# Mutating a minibinder against a ribosomal protein acetyltransferase

The starting design is a helical, 94-residue minibinder modelled against [ribosomal protein bS18]-alanine N-acetyltransferase from Alteromonadaceae. Every structure and binding verdict here comes from computation rather than experiment.

Target: MHIQLVSDTSCKRALAQAHGIHEASQFKPWSFATFADCTTAPYFGALAIKDDQVVGYALVLEVVDEATLMDIAVDKRCRQEGIGRALVEYVKQHAQHNKMTSMWLEVRASNIGAINLYEHTGFEHIEVRKGYYQTANGKEDAQIMKASL

Starting design: MSEEERERRRERAEEILREFFHRLKRLVWEARKRGESEPDEEAIERIIEDAMRRLEALGYSPKELEEFREYLERIAKDPVYSFRRGGGTARDAE

Here is the predicted structure of the unmutated complex.
């Protein structure tokens, strides 16, 4: 398994595979065109490749010196293989190379697995935003986290 | 314009962009607190126009100002909604 940056030479098939993971992970997924746009400046995208298949992705927005992890997902068939950790570490390193000094994210407070992953990859809790997410049963809080780069 | 003056202008422009992004994030959060899925479009337009006025005051050309506007609009329009809904999902810890 290796991580690679989305570039002008990235094939449309790889982006379509990443978009398929996005569709399976999101209640209201983006169109392919919108997803692909979020892999170009001021965004960048990273793909996790295993056995010539895209098994995960991350999308990051960079504004001045602040990066934001906009979206990250791993194919449900490949969970617990360290792919999410590898993606987070890769995008932090890439953002650091781009002169970012921090990376921010928002995560559902109920997503304990993701929060643990972020804590183990250098993210600290900053703030709780109550009722930030809509759910079928009401609202859910967001945990705001930050890593220094 | 000297290289030092260009660099100082760039630093001021970066401060304007950083402030814009922070104001945008605040607008999104305030909308969520009111139970709305996205901020008021007029409020977004106001912070874009404020940033543009401040950038124009730095002496950028009309072409450069058009590029700044496209940049601000791209940040405000496409990722704001997704950022607030699903950002930061990792699945390897299940």

On the binder's first helix, Phe21 rests against target Leu61, Val63 and Glu66, while Arg18 and Lys25 form salt bridges with target Asp65 and Glu66. The third helix lies across target Pro42, and the tail reaches toward target Arg79 and Ala114.

Each design mutates the template, meaning the best design so far.

## Design 1

Problem: The binder's last residue, Glu94, grazes target Arg79 and Gln80. Which way does predicted affinity move with E94W?

Solution: Sharply downward. No reliable pose emerges, perhaps because a bulky indole suits this polar spot poorly. The template stays.

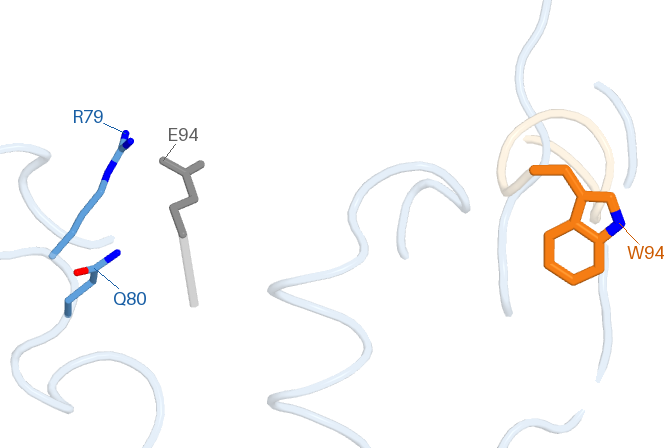
E94W overlaid on the template's pose near target Arg79 and Gln80, with the old side chain gray, the new one orange and target residues blue. Throughout, dashed lines are the polar contacts of just the one model drawn; the text goes by what most predictions agree on, which may be fewer bonds.

## Design 2

Problem: Is E94Y, at the same lightly touching glutamate, a predicted help, a hindrance or neither?

Solution: A large hindrance, again without a dependable pose. Two aromatic replacements now suggest that rings are unwelcome here.

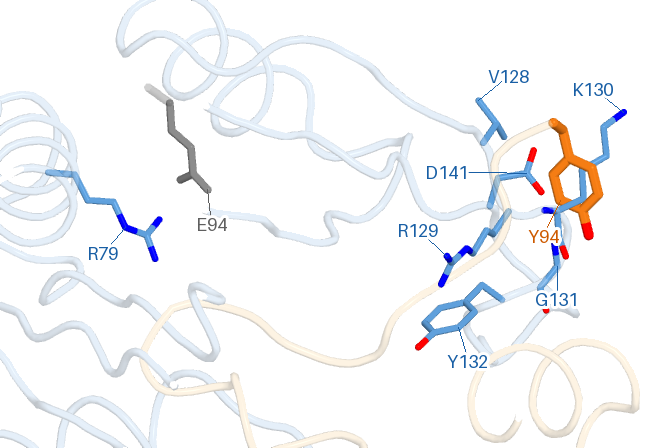
E94Y overlaid on the template's pose, with target Arg79, Arg129 and Tyr132.

## Design 3

Problem: Binder Ala90 nestles against target Ala114 and Leu117. Would A90I be expected to raise or lower binding?

Solution: Lower it greatly. The model cannot place this binder with confidence. A site that fits a methyl group may lack room for branched isoleucine.

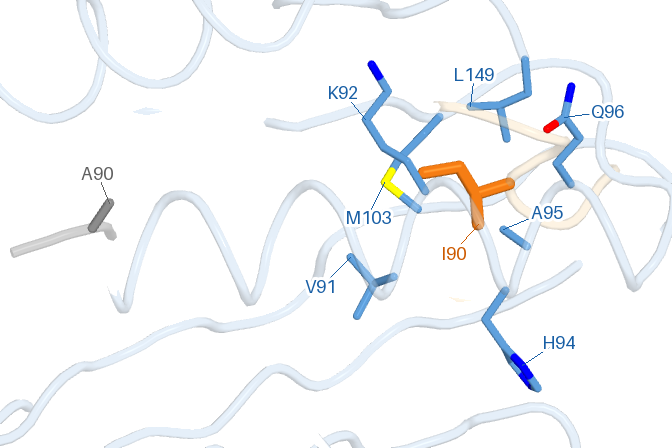
A90I overlaid on the template's pose, with target Val91, His94 and Met103.

## Design 4

Problem: Binder Arg91 sits close to target Arg79, another positive charge. Where does R91N take the computed affinity?

Solution: Upward. Asn91 only brushes target Asn111 and Ala114, so the gain probably comes from relieving repulsion. This design becomes the template.

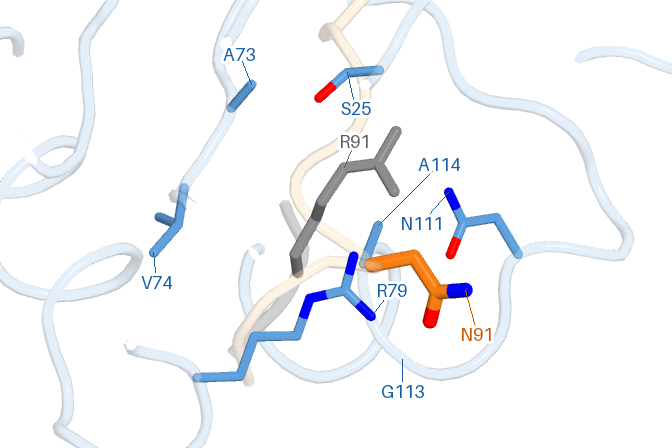
R91N with target Arg79, Asn111 and Ala114.

## Design 5

Problem: In the new template, binder Glu94 has a backbone hydrogen bond with target Gln80. What is your verdict on E94Q for predicted binding?

Solution: Neither help nor hindrance. Gln94 bonds to target Gln80 backbone to backbone, and also packs against target Gly113 and hydrogen-bonds to its backbone. The negative charge seems dispensable, but the template stands.

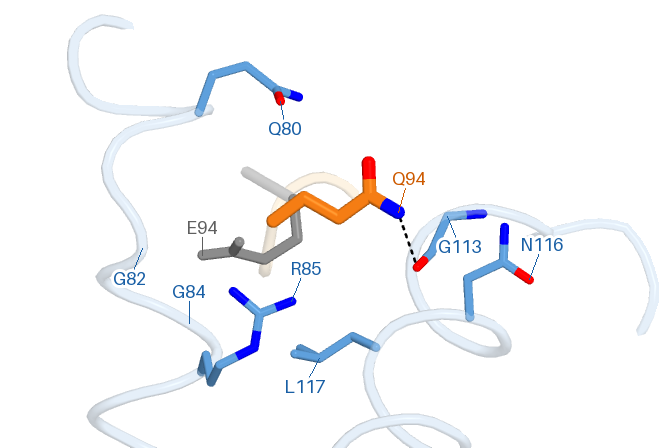
E94Q with target Gln80, Gly113 and Leu117.

## Design 6

Problem: E94D shortens that same glutamate beside target Gln80. Should modelled binding rise or fall?

Solution: Neither; it stays about level. Asp94 leans on target Arg79, and binder Ala90 picks up target Ile72. The chain's end appears to accommodate polar side chains of either length.

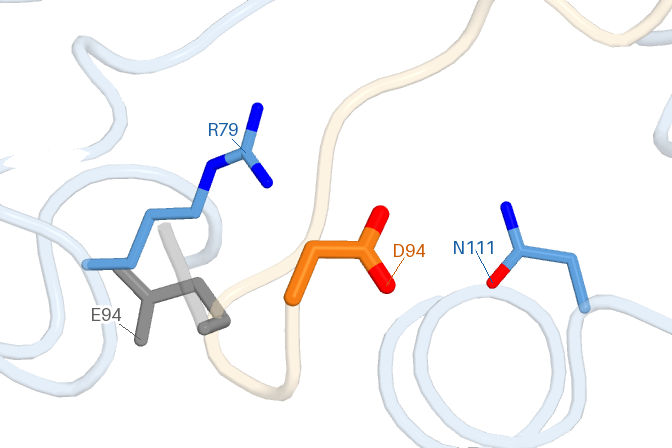
E94D near target Arg79 and Asn111, with the template overlaid on the new pose.

## Design 7

Problem: Binder Gly88 makes faint contact with target Asp71 and Ile72. In which direction does G88W move predicted affinity?

Solution: Far downward, with no trustworthy pose. The largest side chain may be hard to fit into this tail conformation, though no contacts confirm that.

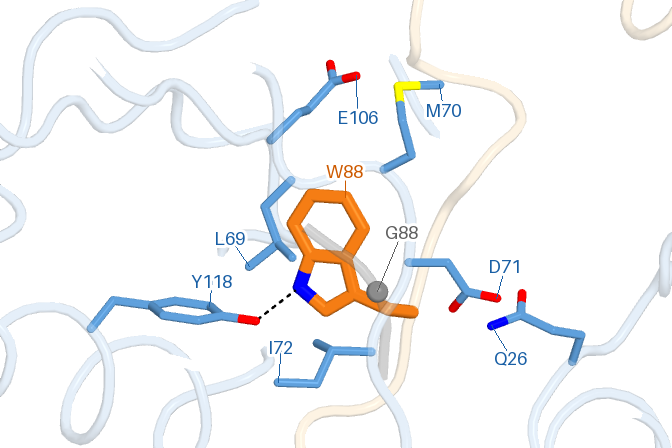
G88W with target Asp71, Ile72 and Tyr118.

## Design 8

Problem: Binder Tyr71, on the third helix, lies against target Pro42. Does Y71F help or hinder computed binding?

Solution: It hinders badly. Phe71 still meets the proline, but the pose shifts and binder Phe21 loses its packing against target Glu66. The contacts do not explain why one hydroxyl matters so much.

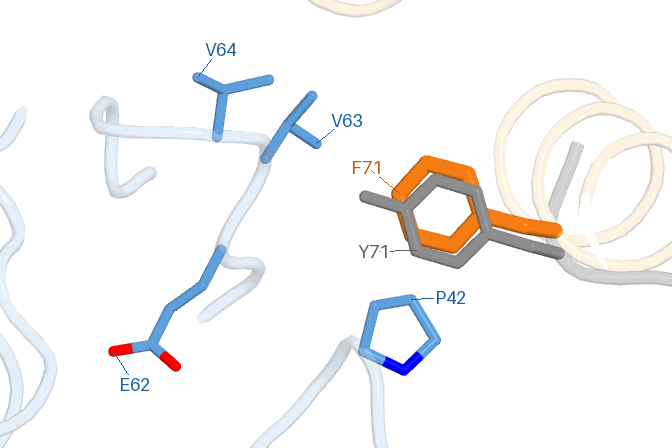
Y71F with target Pro42, Val63 and Val64.

## Design 9

Problem: Binder Asp92 forms a salt bridge with target Arg79. Would you expect D92L to strengthen or weaken binding?

Solution: Weaken it severely, with no convincing pose. Leucine offers neither charge nor side-chain hydrogen bonds, a likely mismatch beside arginine.

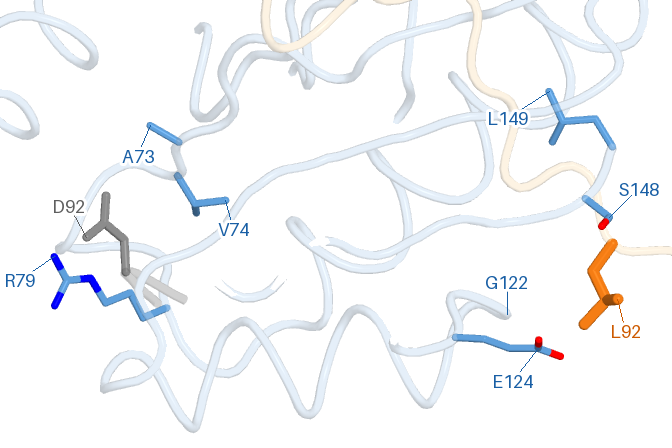
D92L overlaid on the template's pose, with target Ala73, Val74 and Arg79.

## Design 10

Problem: Binder Asn91 skims target Asn111 and Ala114. Which way does predicted affinity go with N91Y?

Solution: Steeply downward, and the placement becomes uncertain. Tyrosine avoids arginine's charge too, so neutrality alone is insufficient; compactness probably matters. Asn91 stays.

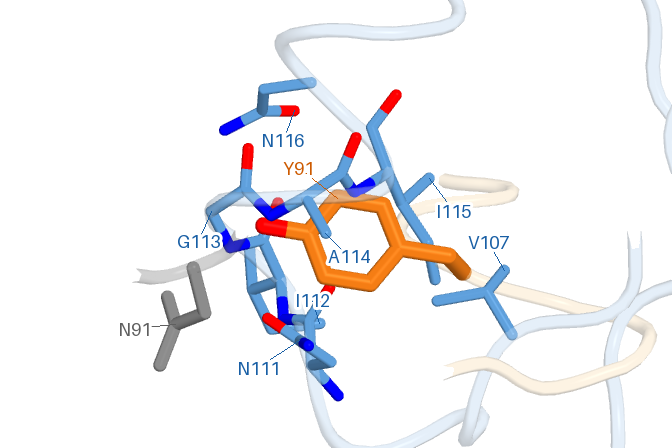
N91Y overlaid on the template's pose, with target Asn111, Gly113 and Ala114.

## Design 11

Problem: Binder Asp78, in the loop after the third helix, just reaches target Tyr43. Is D78H a help or a hindrance in the model?

Solution: A help. His78 packs against target Cys38 and Tyr43. Binder Arg74 gains a salt bridge with target Asp37 and trades packing on target Tyr43 for a backbone hydrogen bond, while binder Lys33 loses its backbone hydrogen bond with target Lys139. The ring plausibly fills this spot better, and removing a carboxylate may free the arginine to pair with the target. The template now carries R91N+D78H.

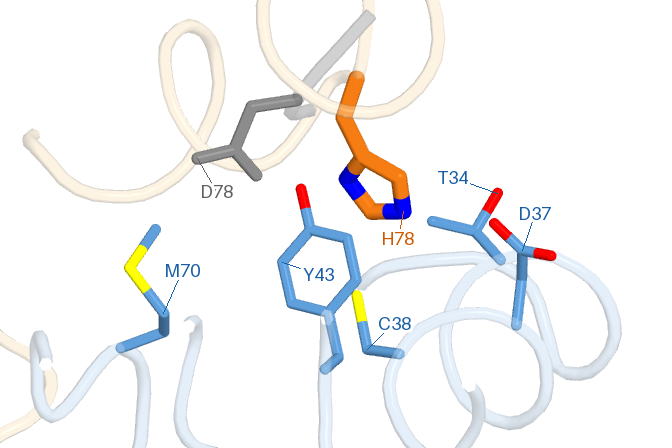
D78H with target Asp37, Cys38 and Tyr43.

## Design 12

Problem: Binder Asp92 now packs on target Ser25 and Ala73, bonds backbone to backbone with target Val74, and pairs with target Arg79. Would D92N raise or lower predicted binding?

Solution: Neither, most likely. Asn92 loses the salt bridge, keeps the other contacts and adds a hydrogen bond to the backbone of target Ser25. Set beside leucine, this suggests that a small polar group matters more than charge. The template keeps Asp92.

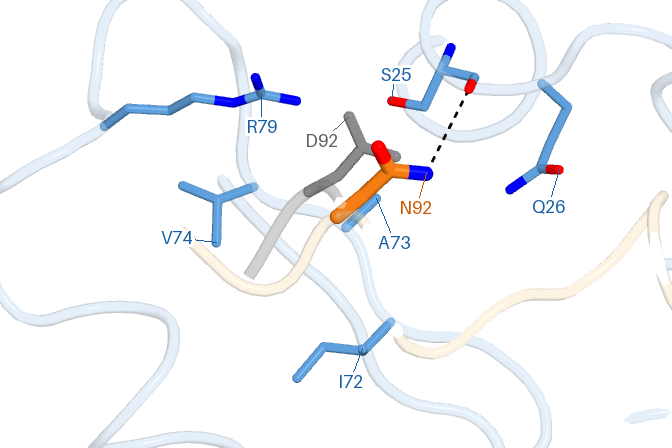
D92N with target Ser25, Val74 and Arg79.

## Design 13

Problem: Y71S removes the binder ring that rests on target Pro42. How does computed affinity move?

Solution: Downward. Ser71 hardly reaches the proline, so lost packing may contribute. Phenylalanine kept the ring yet fell further on the earlier template, so the whole tyrosine seems preferred, for reasons the contacts leave open.

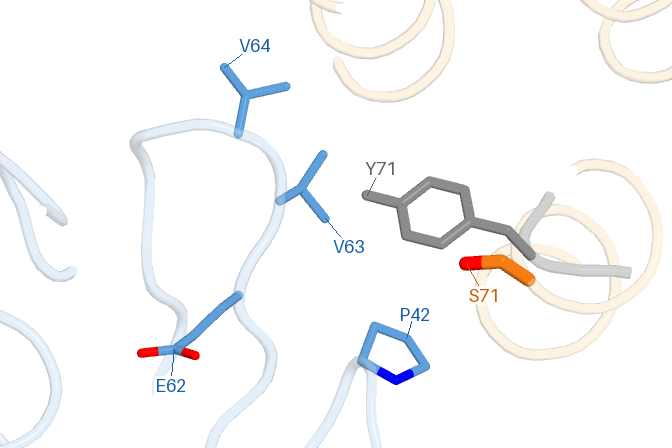
Y71S with target Pro42, Glu62 and Val63.

## Design 14

Problem: In this template, binder Glu94 lightly touches target Arg79, Gln80 and Leu117. Does E94Q help or hinder predicted binding here?

Solution: Neither, really. Gln94 grazes the same residues plus target Val74, and binder Asn91 gains a hydrogen bond to the backbone of target Ser25. Such loose contact may explain why charge matters little.

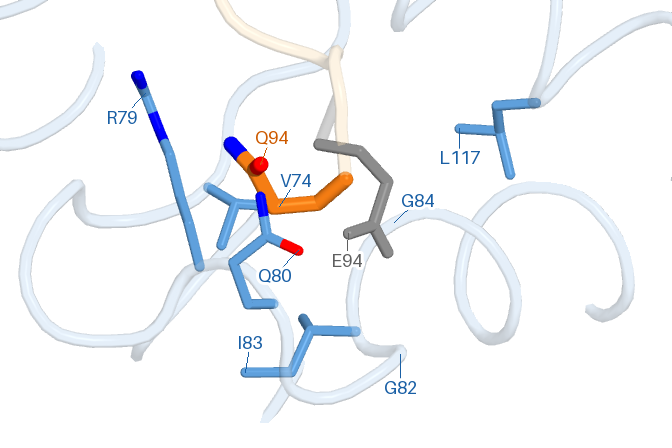
E94Q with target Val74, Arg79, Gln80 and Leu117.

## Design 15

Problem: Binder Arg85 has a backbone hydrogen bond with target Arg108. Would the charge reversal R85D be expected to raise or lower binding?

Solution: It leaves binding about unchanged. Asp85 settles against target Phe27 instead, and binder His78 gains contact with target Thr34. This loop position apparently accepts either charge, and the template keeps arginine.

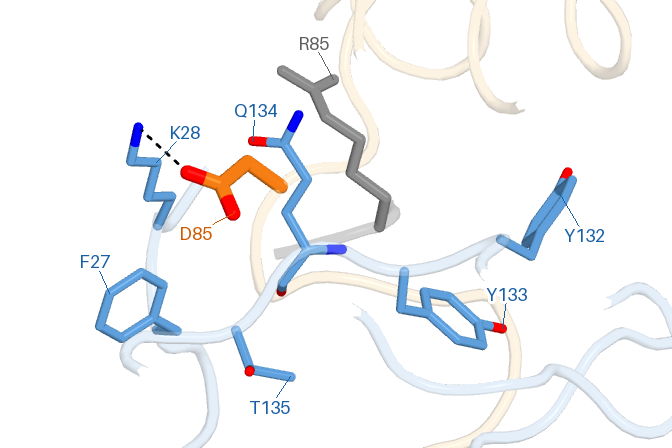
R85D with target Phe27, Lys28 and Tyr132.

## Design 16

Problem: Binder Gly88 now brushes target Gln26. Which direction does predicted affinity take with G88Y?

Solution: It stays put. Tyr88 skims target Asp71, Ile72 and Asn111. Binder His78 gains target Thr34, while binder Tyr81 loses target Met70. Bulk alone therefore seems not to explain the tryptophan result, although the template has changed since then. Gly88 stays.

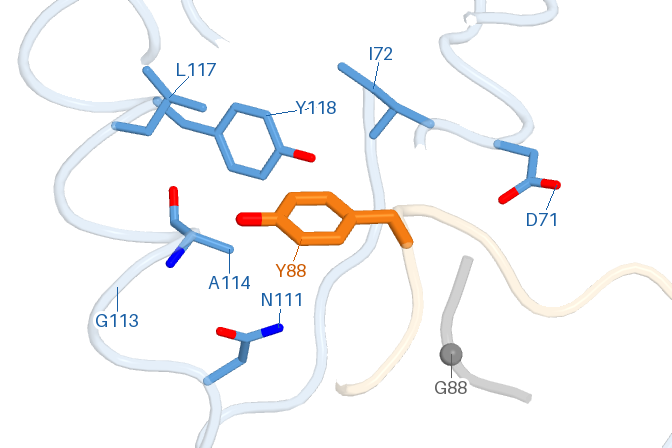
G88Y near target Asp71, Ile72 and Asn111, with the template overlaid on the new pose.

## What this target wants

The best design is R91N+D78H, predicted to bind far better than the start and modelled with a confident interface.

Final design: MSEEERERRRERAEEILREFFHRLKRLVWEARKRGESEPDEEAIERIIEDAMRRLEALGYSPKELEEFREYLERIAKHPVYSFRRGGGTANDAE

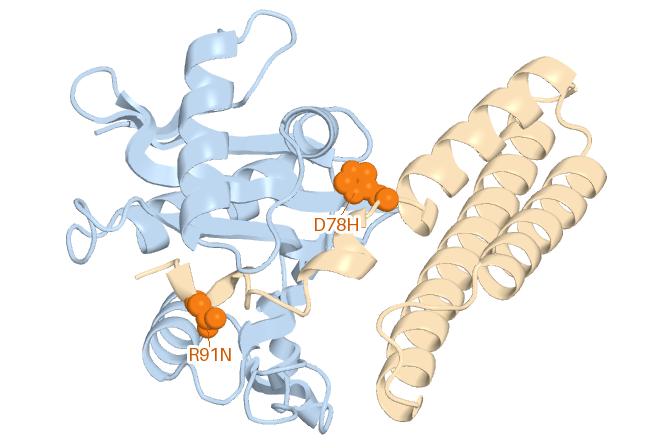
The final complex, with the target pale blue, the binder pale orange and the R91N+D78H side chains as orange spheres.

The modelled interface rests on hydrophobic packing flanked by polar bonds. Binder Leu17, Phe21 and Ile75 cover target Leu61, Val63 and Val64, with binder Arg18 and Lys25 meeting the neighboring acids and Trp29 lying on target Tyr132. Binder Arg74 bonds to target Asp37, Thr40 and Ala41. On the fourth helix, Val80, Tyr81, Phe83 and Arg84 surround target Trp30 and Met70. None of these binder residues is mutated here, so their roles are inferred from structure alone.

Among the tested binder positions, the predictions favor tyrosine at 71 against target Pro42, histidine at 78 against target Cys38 and Tyr43, and small alanine at 90. They also favor compact, neutral asparagine at 91 and a small polar residue, aspartate or asparagine, at 92. Position 94 tolerates glutamate, aspartate or glutamine, and 85 takes either charge.

The predictions disfavor arginine at 91 beside target Arg79, phenylalanine or serine at 71, and most large hydrophobic additions to the tail: tryptophan at 88, isoleucine at 90, tyrosine at 91, leucine at 92, and tryptophan or tyrosine at 94. Tyrosine at 88 is tolerated but brings no predicted gain.